# Designing an antibody Fv against a bacterial bleomycin resistance protein

Target, bleomycin resistance protein: MLGAINHIAICVANLKKSDEFWKPLMDFLGYERTLNSEAISVWESKSTGSATNFWQAKEDHEYKYYAPGLHHIAFNAEQKSEVDDFFNLLQKVGAQVLDTPAKYDHYEPDYYAVYFKDINGFKIELAYTPSAVVNGPKK

Starting Fv: VH: QVQLQESGPGLVKPSQTLSLTCTVSGYSISGGYYWNWIRQHPGKGLEWIGYIDDDDDTNYNPSLKSRVTISRDTSKNQFSLKLSSVTAADTAVYYCARLFDDLAYWGQGTLVTVSS VL: DVVMTQSPLSLPVTLGQPASISCRSSQSSKGPYGSWGIEWFQQRPGQSPRLLIYGASNRASGVPDRFSGSGSGTDFTLKISRVEAEDVGVYYCYQDLNGLKTFGQGTKLEIK

Predicted starting complex, target first:
Amino acid sequence: MLGAINHIAICVANLKKSDEFWKPLMDFLGYERTLNSEAISVWESKSTGSATNFWQAKEDHEYKYYAPGLHHIAFNAEQKSEVDDFFNLLQKVGAQVLDTPAKYDHYEPDYYAVYFKDINGFKIELAYTPSAVVNGPKK
Amino acid sequence: QVQLQESGPGLVKPSQTLSLTCTVSGYSISGGYYWNWIRQHPGKGLEWIGYIDDDDDTNYNPSLKSRVTISRDTSKNQFSLKLSSVTAADTAVYYCARLFDDLAYWGQGTLVTVSS
Amino acid sequence: DVVMTQSPLSLPVTLGQPASISCRSSQSSKGPYGSWGIEWFQQRPGQSPRLLIYGASNRASGVPDRFSGSGSGTDFTLKISRVEAEDVGVYYCYQDLNGLKTFGQGTKLEIK
């Protein structure tokens, strides 16, 4: 699909610890780690073929929310129950939940999402969006 | 700049434990990266022995794993190699190194001879 | 086990002529991402190795621009566009893949 996100590459503070944190979450989201080295880990979606790459940071700078850079990443859910199941997984693994599953009708009627913070401080969302915003142009 | 320097005995008797220390300057070994030992047999190529990372996790070359221990002393900014039950086949130049991308640096190497 | 196979193992070259060293990995990752664990080191006579290339194609600081790296998948190449006397030594490819760090056998470059 022309214009689809082929991959996202994110610098992380500690690659090994980020992989350990993300593994159960990536398994749930249908991702598989296809490469691991000291410099990079590549997680590939089994359903779309897109990838999330974690890169080992070379500098010891703190990520700052609302500074120029990443605001958040949203993963797609096909049903609301997947958002609820993911929330249960976040609690099981002790992740920092920012907002528990809720509707966000002011974004879109029946928009349903959960938000959490990863170990790097990145804001992450799993969203059910009835309009399929993640796949917008290919409708 | 980051520098690595090997130290330890140059002669070790068979069946004993080879013990080397790498002193790191210009970067704290608890601050990141993997800290490696590599050896080079006379007239031969490079062989990776193993590493210790900034969180005390280790990984070793499977062919040597049963005899290798890598440890660190963060108060001295040092990491160390112990290779047990040595034979003449362990005679080599031993290097410590960081191998991460453009931040790769090697020590000068130290010859260890295993001889009775 | 990951095996890195270099070719040739001995490379006599006339001063000023180009040189090329190949390296093949027994394991690969999909696409270009595997190249990020690929490095090339130079070991001059009597010296420790030094970094030439990282990420398969990125020249390390202070390395002359006559050195270049390329490749993806399982096949990687180091090129010297014009060999100089100071280039004598042994060249090693290296791969960091899935917890294993592996060197090739080395290629001895000599001036003939």

The site includes the target's Leu35 to Val42 stretch, where the Ser37-Glu38-Ala39 loop joins two strands. Nearby lie Lys16 and Lys17 in a helix, His7, Ala51, Trp55 and Gln56 in strands, and Asn14 and Lys58 in loops.

Binder residues are marked HC (heavy chain) or LC (light chain), and unmarked residues belong to the target. Numbering is sequential along each chain. Every structure and binding outcome here is computed, not measured. Each trial is compared with the baseline, the best design so far.

## CDR3 loops and their neighbours

Q: True or false: LC lysine 101 to proline is predicted to cost the binder some binding.

A: True, the predicted loss is large. In CDR-L3, LC Lys101 forms a salt bridge with target Glu38, and the variant cannot be placed reliably on the target. Proline removes the charge and restricts the backbone, and either could be responsible.

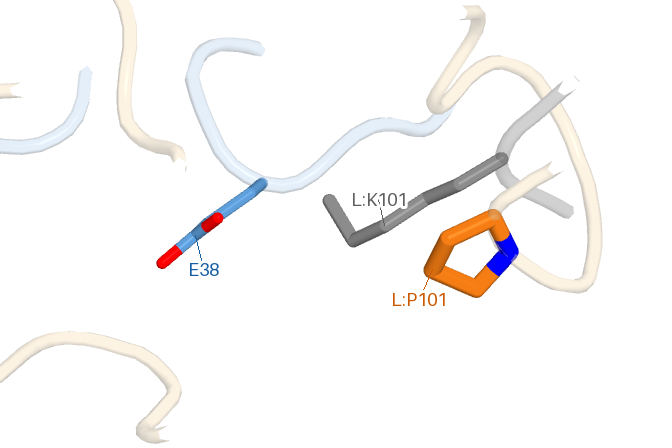
LC lysine 101 to proline beside Glu38, with the old side chain gray, the new one orange and the target blue. Here and below, any dashes link polar atoms that lie close in one sampled model; the text follows the consensus of the predictions, so the two can differ.

Q: Are HC leucine 103 to phenylalanine, LC lysine 30 to proline and LC leucine 97 to phenylalanine together expected to increase affinity?

A: No; a large decrease is expected. HC Leu103 rests against Lys58, while LC Lys30 grazes Glu44 and LC Leu97 grazes Leu35 and Asn36. No dependable complex emerges for the variant. Added bulk or a stiffer loop may spoil the fit.

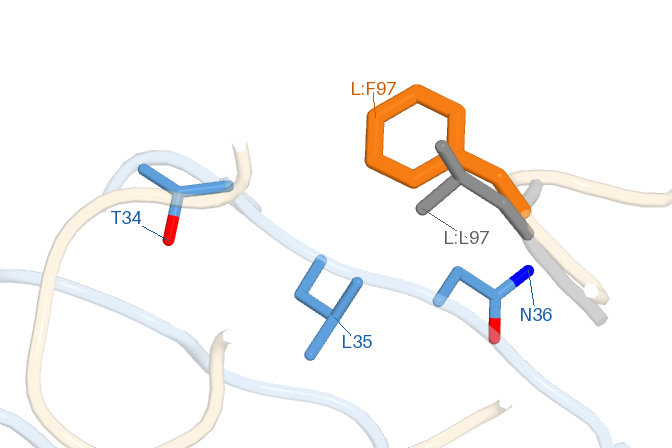
LC leucine 97 to phenylalanine near target Thr34, Leu35 and Asn36.

Q: Does the variant with HC tyrosine 33 to phenylalanine, HC phenylalanine 100 to alanine and LC leucine 97 to threonine retain less predicted affinity than the baseline?

A: Yes, it is predicted to retain less. HC Phe100, in CDR-H3, lies against Glu38, Ala39, Gln56 and Lys58, whereas the other two residues only brush the target. Alanine may leave a gap, but the variant's placement is uncertain and no substitution is isolated.

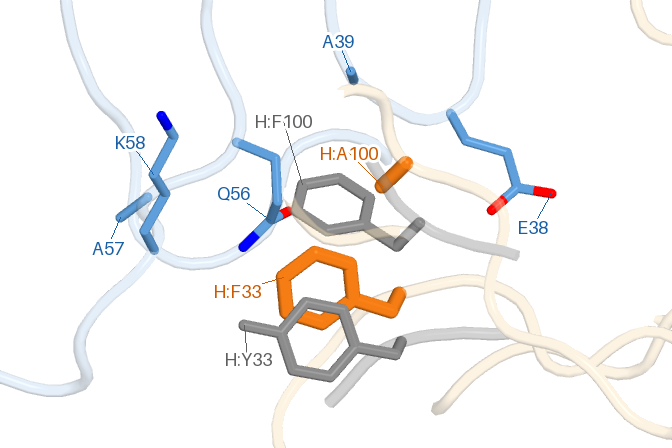
HC phenylalanine 100 to alanine and HC tyrosine 33 to phenylalanine near target Glu38, Ala39, Gln56 and Lys58.

Q: True or false: HC tyrosine 33 to asparagine with LC asparagine 98 to histidine would weaken modelled binding.

A: True, modelled binding falls. LC Asn98 hydrogen-bonds to the backbone of Asn36 through both its backbone and its side chain. Histidine may not reproduce that geometry, though losing the HC Tyr33 ring could also matter. The new contacts cannot be assigned reliably.

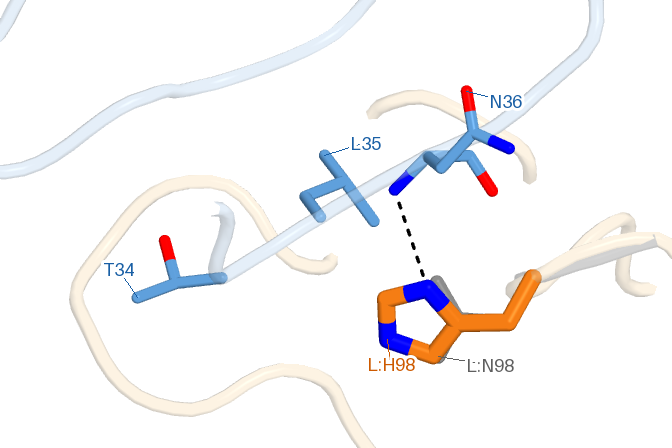
LC asparagine 98 to histidine near target Thr34, Leu35 and Asn36.

## CDR-H1, CDR-H2 and accompanying positions

Q: Is HC aspartate 55 to serine expected to increase affinity?

A: No; little change is expected. HC Asp55, in CDR-H2, only skims Lys16 and Lys17. Serine still skims Lys17, and HC Asp54 gains a hydrogen bond to Asn14, so this peripheral charge seems dispensable.

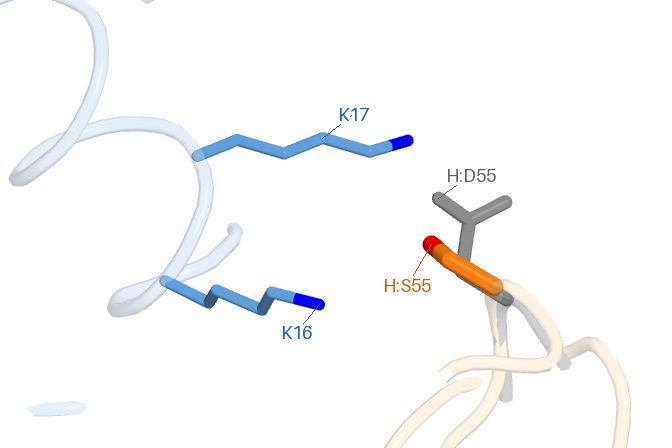
HC aspartate 55 to serine near target Lys16 and Lys17.

Q: Does the HC tyrosine 34 to histidine variant retain less predicted affinity than the baseline?

A: No, it is predicted to hold more, and it becomes the baseline. Both residues at this CDR-H1 position press against Glu38 and make a backbone hydrogen bond to it. A smaller, polar ring may suit the acidic neighbour, but the contacts do not explain the gain.

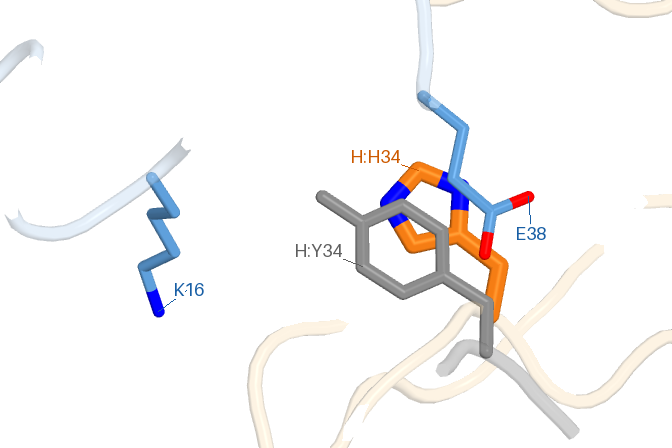
HC tyrosine 34 to histidine near target Lys16 and Glu38.

Q: True or false: combining HC histidine 34 to phenylalanine, HC phenylalanine 100 to alanine and LC tyrosine 33 to leucine would cost predicted binding.

A: True, much predicted binding is lost. The baseline has HC His34 and HC Phe100 against Glu38, and LC Tyr33 against Val42, Ala51 and Asn53. The variant finds no convincing bound arrangement. Alanine at HC 100 again accompanies a loss, which makes it a suspect without proving it the cause.

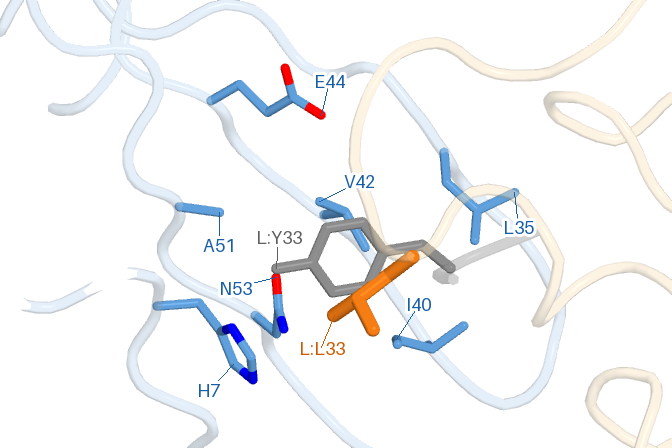
LC tyrosine 33 to leucine near target Val42, Ala51 and Asn53.

Q: Are HC glycine 32 to glutamine and LC glycine 37 to isoleucine together expected to raise affinity?

A: Yes, an increase is expected, and both enter the baseline. Neither glycine makes a lasting contact, whereas HC Gln32 reaches Gln56 and LC Ile37 meets the hydrophobic Leu35. The added packing plausibly helps, though each substitution's share is unknown.

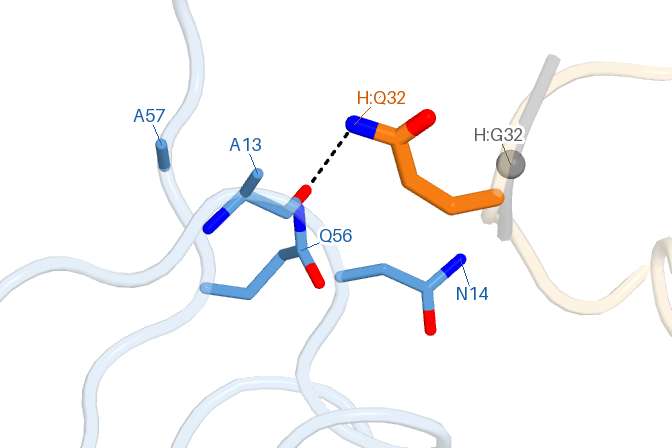
HC glycine 32 to glutamine near target Ala13, Asn14, Gln56 and Ala57.

Q: Does pairing HC glutamine 32 to serine with HC aspartate 53 to valine leave less computed affinity than the baseline has?

A: No, computed affinity stays about the same, and the baseline stands. HC Ser32 trades packing against Gln56 for a hydrogen bond and also contacts Asn14. HC Val53 replaces a salt bridge to Lys16 with packing. New salt bridges from HC Asp54 and HC Asp55 to Lys17 may compensate.

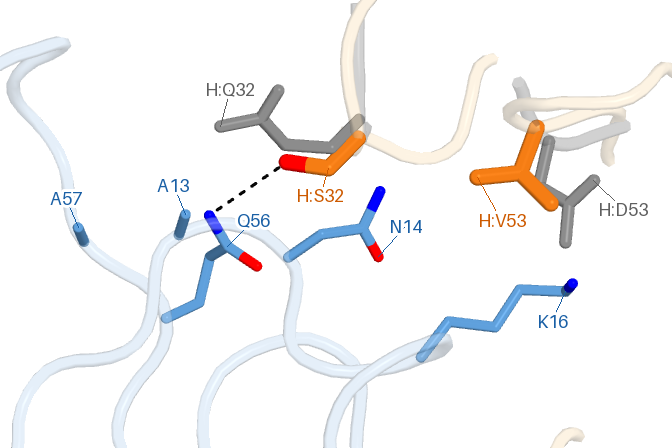
HC glutamine 32 to serine and HC aspartate 53 to valine near target Asn14, Lys16 and Gln56.

## The strand surface and the Glu38 and Lys58 loops

Q: True or false: LC tyrosine 33 to phenylalanine would reduce predicted binding.

A: False; predicted binding is retained, and the baseline is unchanged. Both rings at this CDR-L1 position cover Val42 and Ala51, and phenylalanine also meets His7. The hydroxyl appears unnecessary.

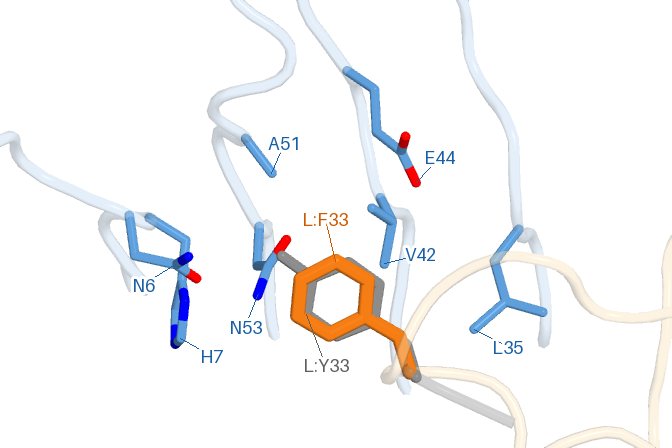
LC tyrosine 33 to phenylalanine near target His7, Val42 and Ala51.

Q: Is HC phenylalanine 100 to leucine expected to increase affinity?

A: No; essentially no change is expected, so the baseline stays. Leucine keeps the contacts with Glu38 and Ala39 but gives up Gln56 and Lys58, suggesting that the ring's extra reach adds little.

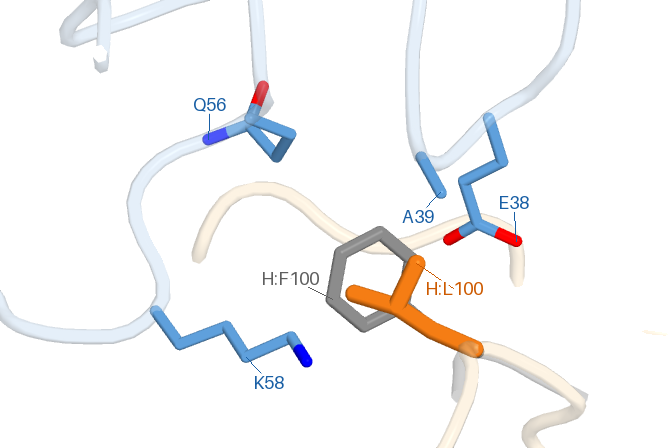
HC phenylalanine 100 to leucine near target Glu38, Ala39, Gln56 and Lys58.

Q: Does the variant with HC histidine 34 to tyrosine and HC phenylalanine 100 to valine retain less modelled affinity than the baseline?

A: Yes, it retains less in the model. HC Tyr34 keeps the Glu38 contacts, and HC Val100, like leucine, packs against only Glu38 and Ala39. Undoing the earlier histidine gain probably contributes, and valine's shorter, branched shape may too.

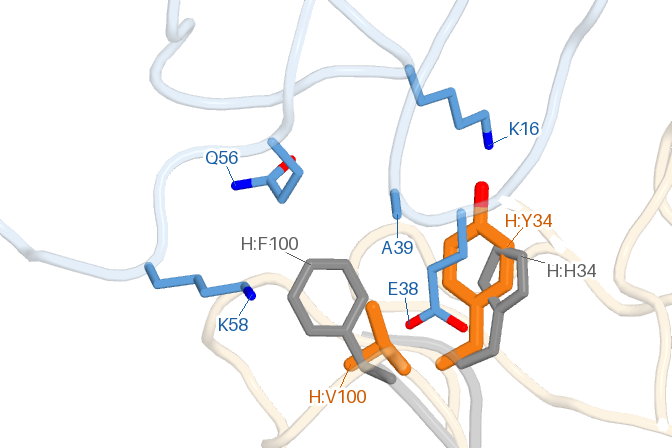
HC phenylalanine 100 to valine and HC histidine 34 to tyrosine near target Glu38 and Ala39.

Q: True or false: HC glutamine 32 to glutamate, LC aspartate 96 to glutamate and LC glycine 99 to arginine would together cost predicted binding.

A: True, predicted binding drops sharply. LC Glu96 keeps the aspartate's contact with Ser37 and its hydrogen bond to the Glu38 backbone, but now also presses against that like-charged residue. HC Glu32 touches Asn14 as well as Gln56, and LC Arg99, like glycine, hardly reaches Asn36. Elsewhere, LC Trp36 loses Trp55 and LC Ile37 loses Leu35. Repulsion and lost hydrophobic packing are both plausible causes.

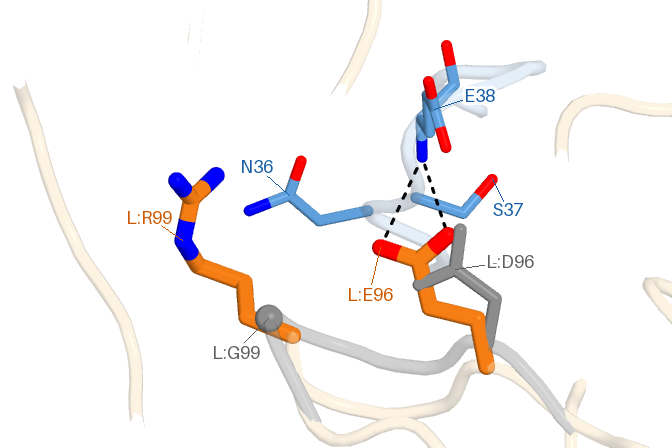
LC aspartate 96 to glutamate and LC glycine 99 to arginine near target Asn36, Ser37 and Glu38.

Q: Is LC tyrosine 33 to aspartate expected to increase affinity?

A: No; about the same affinity is expected, and the baseline stands. Aspartate gives up Val42 and Ala51 and merely brushes Leu35, so the ring's packing seems to contribute little here.

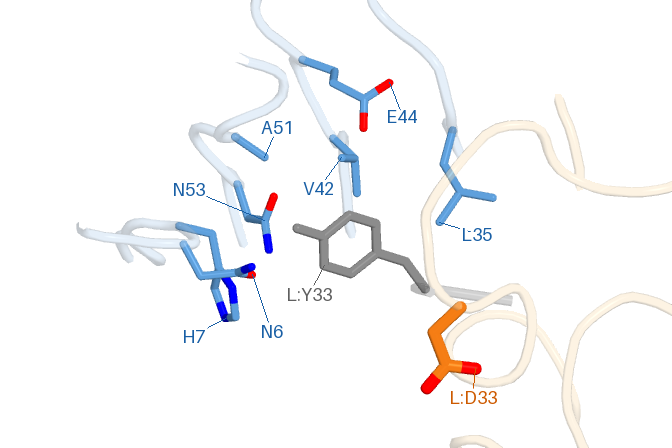
LC tyrosine 33 to aspartate near target Leu35, Val42 and Ala51.

Q: Does the variant with HC glycine 31 to serine, HC phenylalanine 100 to leucine and LC tyrosine 33 to phenylalanine retain less predicted affinity than the baseline?

A: No, it is predicted to hold more, and all three are carried forward. HC Leu100 and LC Phe33 repeat the contacts they make singly, when each is neutral. HC Ser31, like glycine, makes no persistent contact. The contacts leave the gain unexplained; serine may steady CDR-H1, or small effects may add up.

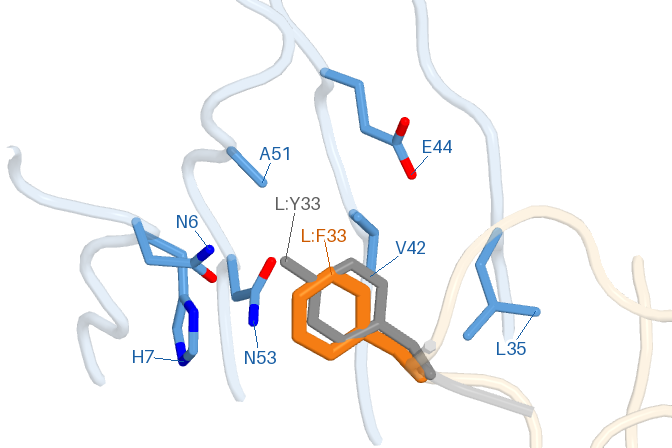
LC tyrosine 33 to phenylalanine beside target His7, Val42 and Ala51.

Q: True or false: HC leucine 103 to glutamate would weaken computed binding.

A: True, the computed loss is large. Leucine lies against Lys58, but glutamate makes no stable target contact despite its complementary charge. LC Ile37 also loses contact with Ser37, and new hydrogen bonds from HC Gln32 to Gln56 and HC His34 to Glu38 do not compensate. Leucine may help shape CDR-H3 through nonpolar packing.

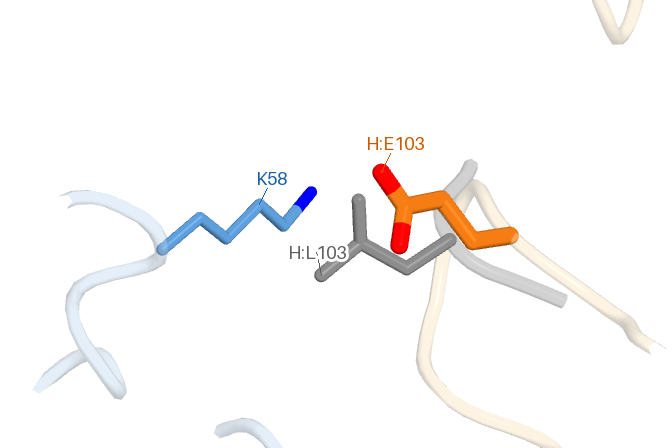
HC leucine 103 to glutamate near target Lys58.

## The whole interface

The best design carries HC Ser31, HC Gln32, HC His34, HC Leu100, LC Phe33 and LC Ile37. It is predicted to bind far better than the starting Fv, and its interface is modelled with confidence.

Final Fv: VH: QVQLQESGPGLVKPSQTLSLTCTVSGYSISSQYHWNWIRQHPGKGLEWIGYIDDDDDTNYNPSLKSRVTISRDTSKNQFSLKLSSVTAADTAVYYCARLLDDLAYWGQGTLVTVSS VL: DVVMTQSPLSLPVTLGQPASISCRSSQSSKGPFGSWIIEWFQQRPGQSPRLLIYGASNRASGVPDRFSGSGSGTDFTLKISRVEAEDVGVYYCYQDLNGLKTFGQGTKLEIK

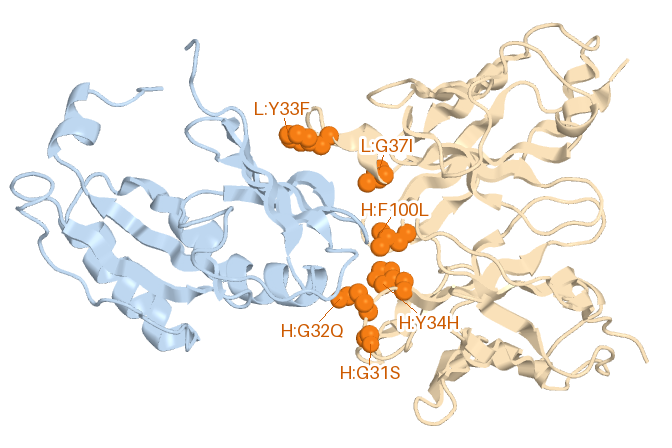
The final complex, with the target pale blue, the binder pale orange and the side chains that differ from the start as orange spheres.

The predictions favor surrounding target Glu38 with a positive charge at LC 101, histidine at HC 34, a sizeable hydrophobic residue at HC 100 and the short aspartate at LC 96. The best design meets Lys58 with HC Asp101, HC Asp102 and the nonpolar HC Leu103, and Lys16 with CDR-H2 aspartates. Along the strands, it sets LC Ile37 on Leu35, LC Trp36 on Ile40 and Trp55, and LC Asn98 against the Asn36 backbone, while a polar residue at HC 32 reaches Asn14 and Gln56. LC 33 and HC 55 appear more tolerant.

The predictions argue against proline at LC 101 and glutamate at HC 103. Less certainly, because they appear only in combinations, they also disfavor alanine at HC 100, phenylalanine at HC 103 and a longer acidic side chain at LC 96.